# Fitting a minibinder to an XRE family regulator

The surface in question belongs to an XRE family transcriptional regulator from Spirochaetota. It spans several helices, a short strand and adjoining loops, and the binder covering it has 63 residues.

Target sequence: MLAVVKKPHIEISGDNIPSKLIKFLTDNYKKVEIINDDDILVDITKTSWYLENASTMSKPGDILKRYRKRAGLSQKELGDKLGIAKQNISAMERGTRGISKANAHKLAELFKTSPAKFI

Starting binder: SPVDELQDIIDKYVGKALRESGGMMTLKEAKEFLDELETLNREHGIVDPNLLRHVRELIEANQ

Computed backbone of the complex, before any changes:
Amino acid sequence: MLAVVKKPHIEISGDNIPSKLIKFLTDNYKKVEIINDDDILVDITKTSWYLENASTMSKPGDILKRYRKRAGLSQKELGDKLGIAKQNISAMERGTRGISKANAHKLAELFKTSPAKFI
Amino acid sequence: SPVDELQDIIDKYVGKALRESGGMMTLKEAKEFLDELETLNREHGIVDPNLLRHVRELIEANQ
């Protein structure tokens, strides 16, 4: 992949240019070219759909709550299965506490899904 | 339910993009997202036409 900014002239090349770096370039410079069609990055946050719906997008805690309720589990019962206090489950669901990678993997195994949904 | 499946698809692609990069996905991922949305819509008819149109436009603008 090669990312080219025309003014000022900046070129960045590499096998795995981080997506956050590409977003920074496209947000802060008007003319950024990406060379390699299979590696073209698109920014969903600039669509009218996203702008209209951003406040309703599910966060990891919302996803956790959905899976917990679908399984018929209370916050306490889920906490017992993960070995953590009910209050931590509640905070995770509200978004005031992050879901650790270890807990995301336990959740994925419990709910038979991908840990990526909870990170 | 079909609504839960729609949310799972949106979380898989849009949620991942927001977490990992602040909203970037590859053109390949955008095409996969559209394909999953269209499949669900053919089966259940519940996908917002505006979502489908915007994802198609995003893909077309970057080809």

All structures and outcomes here come from computation, not laboratory measurement. Each design alters the working design, the best binder so far, and is compared with it. The starting binder has no reliably predicted placement on the target.

## The binder's first helix and following loop

Q: What is the predicted binding consequence of glutamate in place of Asp8 and valine in place of Leu18?

A: None. These first-helix replacements preserve charge and hydrophobic character, and the binder's placement remains uncertain. Neither is kept.

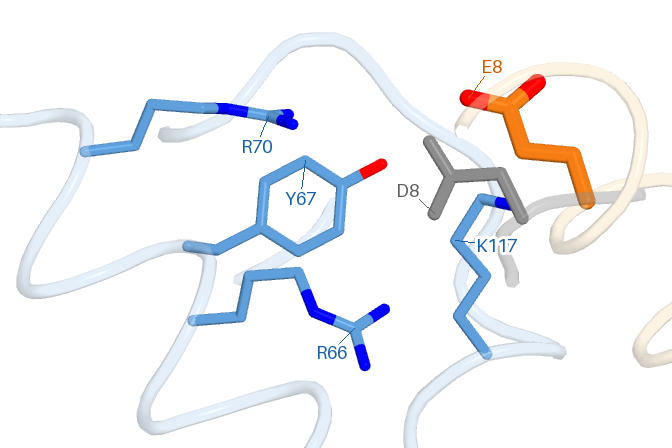
Glutamate in place of Asp8 near target Arg66, Arg70 and Lys117, with the old side chain gray, the new one orange and target residues blue. These views use one predicted model apiece and draw its polar contacts as dashes; a bond that most other predictions lack is treated as absent in the text.

Q: Is the design with arginine in place of Leu18 predicted to bind better or worse?

A: Better. The binder now has a defined position, with Arg18 against target Tyr50. Arginine's length and polar tip may suit this spot better than leucine or valine. This becomes the working design.

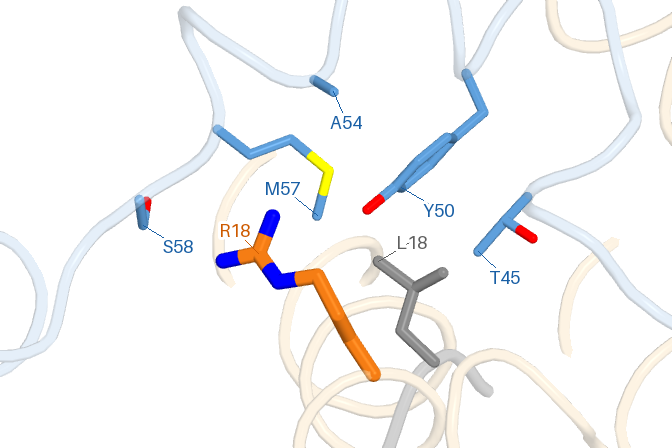
Arginine in place of Leu18, with target Tyr50, Ala54 and Met57.

Q: Suppose alanine goes in place of Gly23. Is that a predicted upgrade?

A: No, a downgrade. This loop glycine forms a backbone hydrogen bond with target Ile44, and with alanine the placement becomes uncertain. The loop may need a bend that glycine adopts more easily, so Gly23 stays.

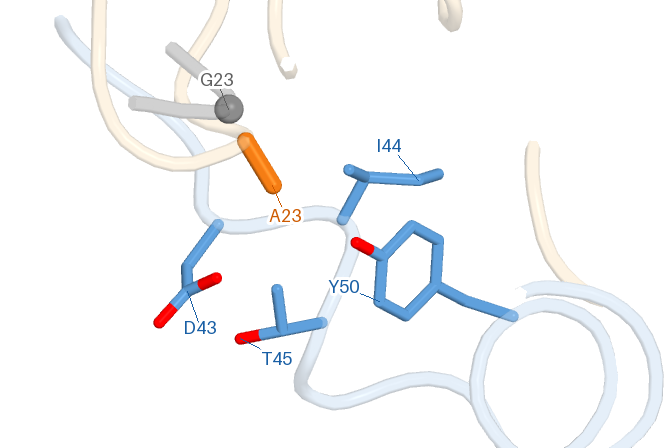
Alanine in place of Gly23, with target Asp43, Ile44 and Thr45.

Q: Briefly, what is the predicted binding consequence of lysine in place of Gln7?

A: Large improvement. Gln7 hydrogen-bonds to target Ser58, whereas lysine lies against target Arg66, and binder Ile10 gains contact with target Met57. Since lysine and arginine are both positive, the benefit may come from shedding the amide or gaining a longer nonpolar stem. Lys7 joins the working design.

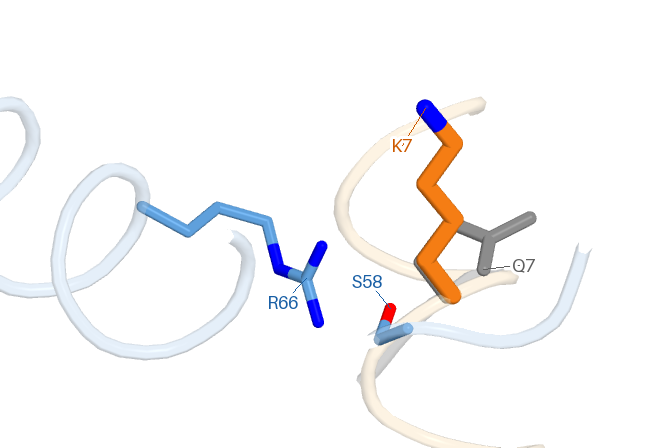
Lysine in place of Gln7, with target Ser58 and Arg66.

## The binder's third helix

Q: Should glutamine in place of His54 raise or lower predicted binding?

A: Neither; it is about the same. Glutamine retains histidine's contacts with target Thr47, Ser48 and Trp49 and adds hydrogen bonds to the backbone there. Binder Arg18 also bonds to the backbone of target Ala54, but binder Leu58 loses target Asp43. The changes may offset each other, and His54 stays.

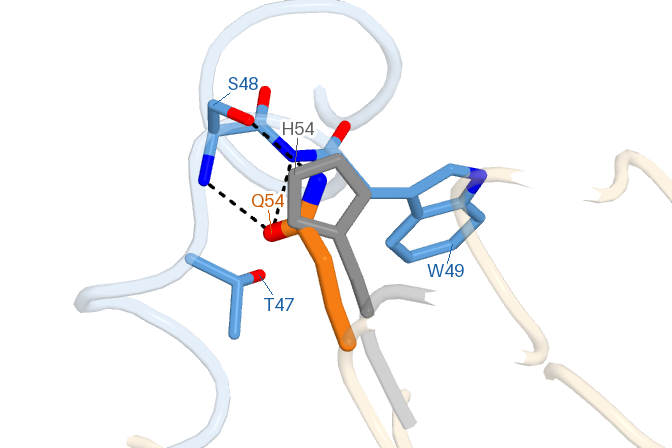
Glutamine in place of His54, with target Thr47, Ser48 and Trp49.

Q: Suppose serine goes in place of Asn50. Does the prediction show an upgrade?

A: No, more of a wash. Both small polar side chains only graze target Trp49, while binder His54 trades its hydrogen bond to target Ser48 for simple packing. Serine is not kept.

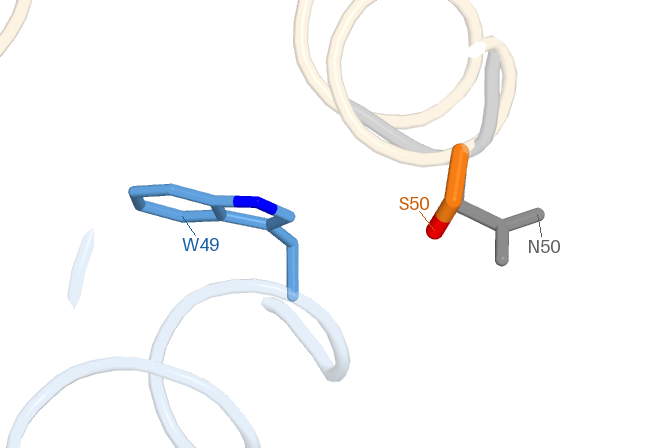
Serine in place of Asn50, with target Trp49.

Q: In brief, what is the computed effect on binding of glutamate in place of Leu51?

A: Steep decline. Leucine rests on target Trp49, and with glutamate the binder has no dependable placement. A charge is probably costly against this aromatic ring. Leu51 stays.

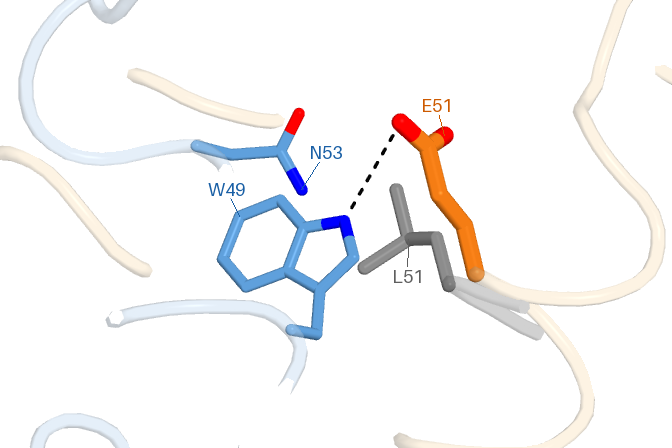
Glutamate in place of Leu51, with target Trp49 and Asn53.

## The binder's first and second helices

Q: Is the design with leucine in place of Lys7 expected to bind better or worse?

A: Neither; about the same. Lysine packs against target Arg66, while leucine just brushes it and target Ser58, and binder Ile10 loses target Met57. Neither the positive charge nor that Met57 contact therefore seems essential to the earlier gain. Lys7 stays.

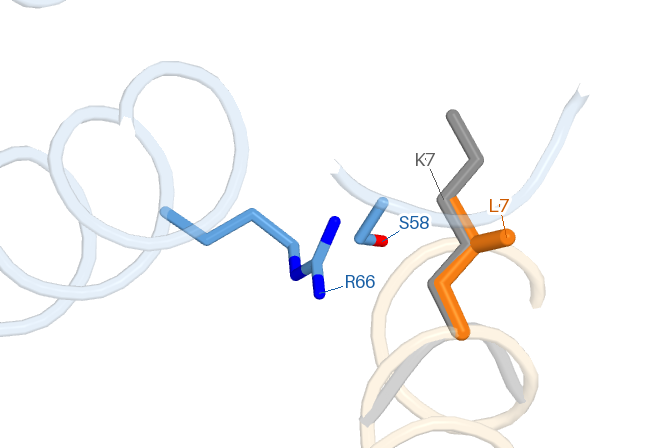
Leucine in place of Lys7, with target Ser58 and Arg66.

Q: Suppose alanine goes in place of Asp8 and arginine in place of Lys31. Is that a predicted upgrade?

A: No, a large downgrade, with the placement left uncertain. Asp8 forms salt bridges with target Arg66 and Arg70, and Lys31, on the second helix, pairs with target Asp37. Alanine removes a charge and arginine reshapes one, but their effects cannot be separated. Both are dropped.

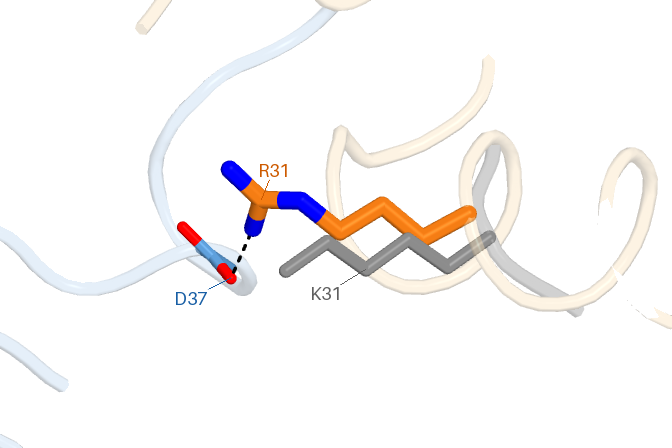
Arginine in place of Lys31, with target Asp37.

Q: In short, what is the predicted binding consequence of methionine in place of Asp4?

A: Sharp decline. Asp4, early in the first helix, sits against target Arg66, and methionine leaves no reliable binding position. Negative charge may matter near this arginine, even without a modelled salt bridge. Asp4 stays.

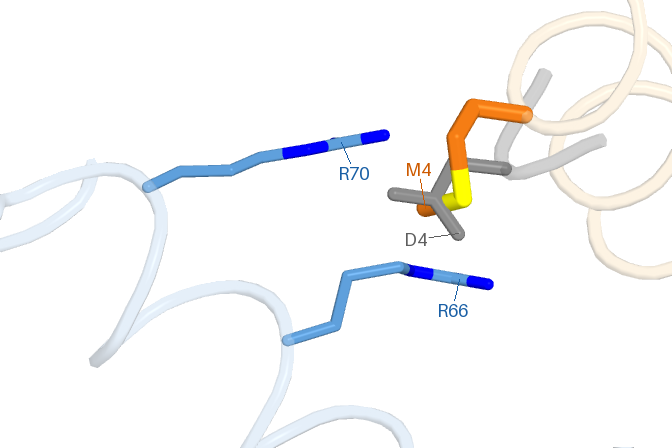
Methionine in place of Asp4, with target Arg66 and Arg70.

Q: Is the design with lysine in place of Ala30 predicted to bind better or worse?

A: Much worse. This second-helix alanine only skims target Val42, yet lysine leaves the placement unresolved. So light a contact explains little, though a long charged chain may crowd the interface or disturb the binder's fold. Ala30 stays.

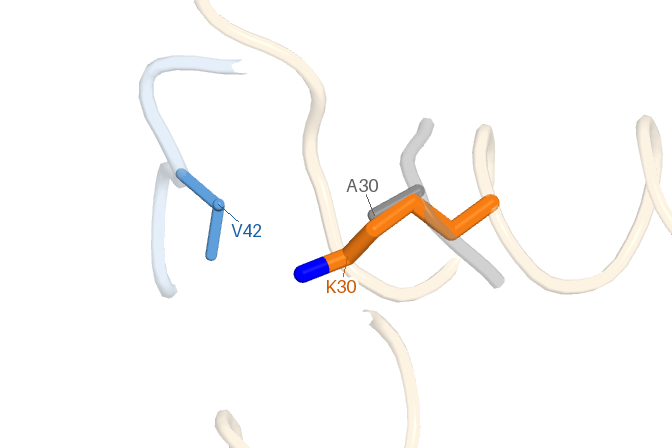
Lysine in place of Ala30, with target Val42.

Q: Suppose glutamine goes in place of Asp4. Is an upgrade expected?

A: No, a large downgrade. Aspartate lies against target Arg66, but glutamine, like methionine, gives no trustworthy placement. Polarity alone seems insufficient, pointing to aspartate's charge or shortness. Asp4 again stays.

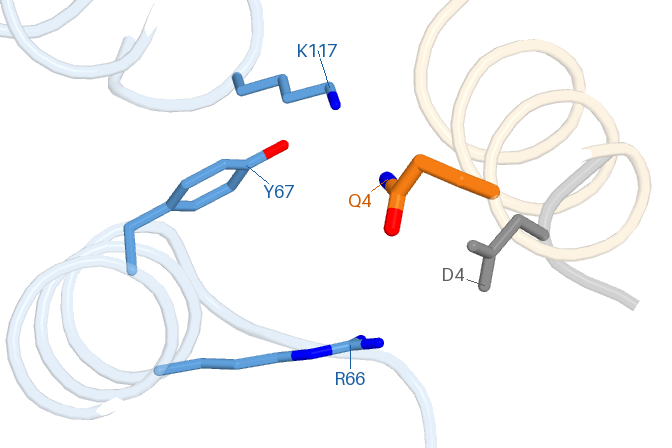
Glutamine in place of Asp4, with target Arg66, Tyr67 and Lys117.

## Around target Trp49 and Met57

Q: What is the predicted binding consequence of valine in place of Asn50 and serine in place of His54?

A: Improvement. Valine packs on target Trp49, which asparagine only grazes. Serine keeps histidine's contact with target Thr47, gives up the Ser48 hydrogen bond and the Trp49 packing, and bonds to the Trp49 backbone. Binder Arg18 also bonds to the backbone of target Ala54. Nonpolar cover for the ring plausibly helps, but neither replacement is tested alone. Both enter the working design.

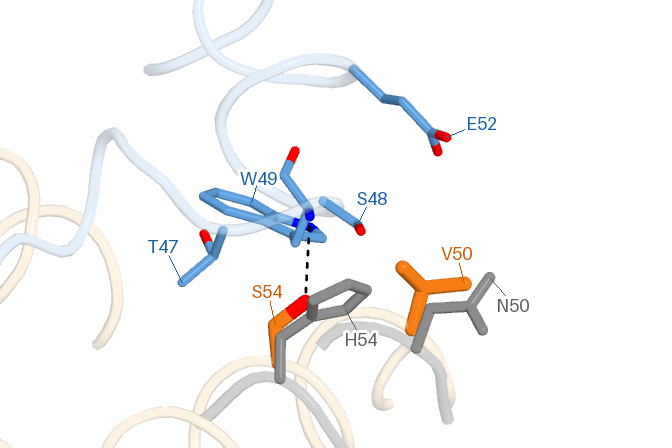
Valine in place of Asn50 and serine in place of His54, with target Thr47, Ser48 and Trp49.

Q: With alanine in place of Pro2 and phenylalanine in place of Val14, how does predicted binding compare with that of the working design?

A: It is much worse. Position 2 has no lasting target contact either way. Val14, in the first helix, nestles against target Ile44, Tyr50 and Met57, and phenylalanine also reaches Trp49. However, binder Ile10 loses target Met57, Arg18 loses its backbone bond, and Asp11 shifts from target Lys117 to Ser58 and Arg66. Binder Arg19 gains a bond to the backbone of target Ala116. The interface appears rearranged, and neither replacement is kept.

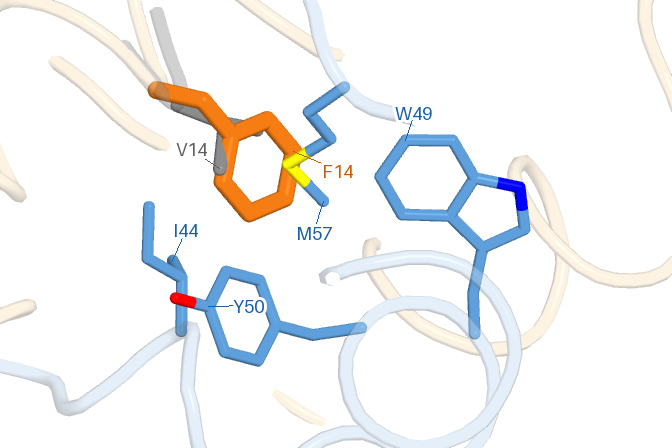
Phenylalanine in place of Val14, with target Ile44, Trp49, Tyr50 and Met57.

Q: Suppose phenylalanine goes in place of Val14 on its own. Is that a predicted upgrade?

A: No, a large downgrade, so this replacement suffices for the loss. The ring again adds target Trp49, and binder Ser54 bonds to target Ser48. But binder Ile10 and Arg18 both leave target Met57, and Arg18 loses target Ala54. The extra bulk probably pushes these neighbors away. Val14 stays.

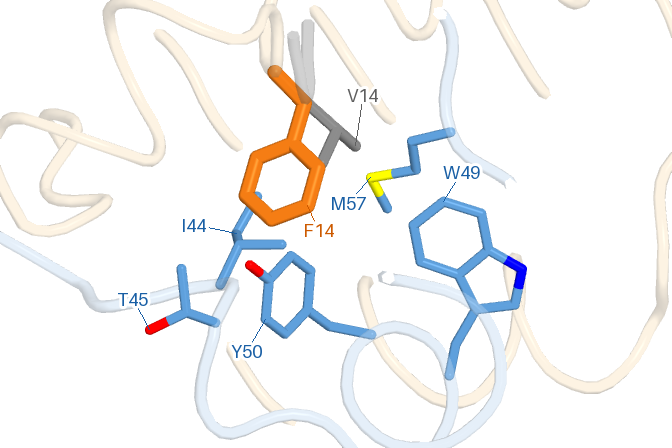
Phenylalanine in place of Val14, with target Ile44, Thr45, Trp49, Tyr50 and Met57.

Q: What is the computed binding consequence of methionine in place of Ile10?

A: Decline. Both side chains pack on target Trp49 and Met57 from the first helix, but the surroundings shift. Binder Asp11 and Arg19 leave target Lys117, Asp11 pairs with target Arg66, and binder Lys7 comes close to that arginine's like charge. Binder Arg18 gains a bond to target Tyr50. Branched isoleucine may hold the helix more steadily than flexible methionine. Ile10 stays.

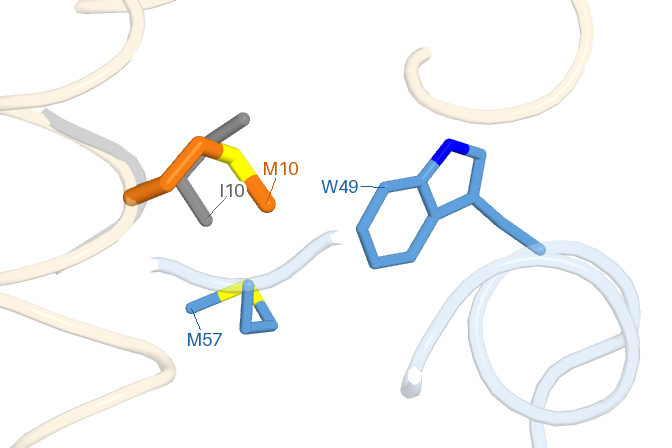
Methionine in place of Ile10, with target Trp49 and Met57.

## The whole interface

The best design overall carries Lys7, Arg18, Val50 and Ser54. It has a confidently modelled interface and is predicted to bind far better than the starting binder.

Final binder: SPVDELKDIIDKYVGKARRESGGMMTLKEAKEFLDELETLNREHGIVDPVLLRSVRELIEANQ

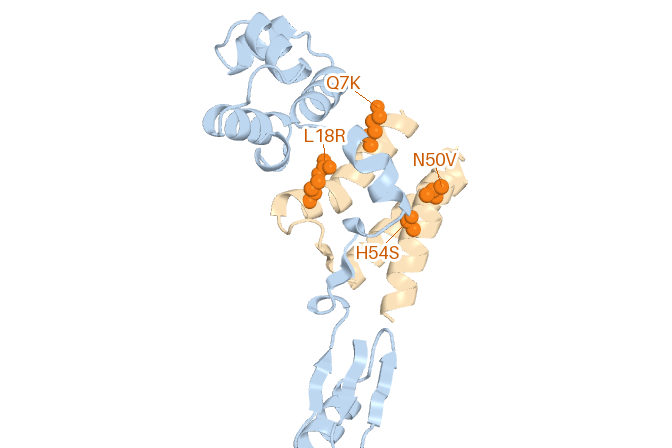
The final complex, with the target pale blue, the binder pale orange and side chains that differ from the start as orange spheres.

The predictions favor compact hydrophobic side chains over target Ile44, Trp49, Tyr50 and Met57, supplied by binder Ile10, Val14, Leu51 and Leu58. They also favor Val50 paired with a small polar Ser54, arginine at position 18, and lysine or leucine at position 7.

Around that core, the favored binder offers Asp4, Asp8 and Asp11 to target Arg66, Arg70 and Lys117, and Lys31 to target Asp37. Binder Gly23, Met25, Leu27 and Lys28 make backbone hydrogen bonds along the target from Ile44 back to Asp37.

The predictions disfavor a bulky ring at binder position 14, methionine at 10, alanine at 23, lysine at 30, glutamate at 51 and longer neutral side chains at 4. Extra contacts alone are a poor guide, since a side chain that touches more of the target can cost its neighbors their hold.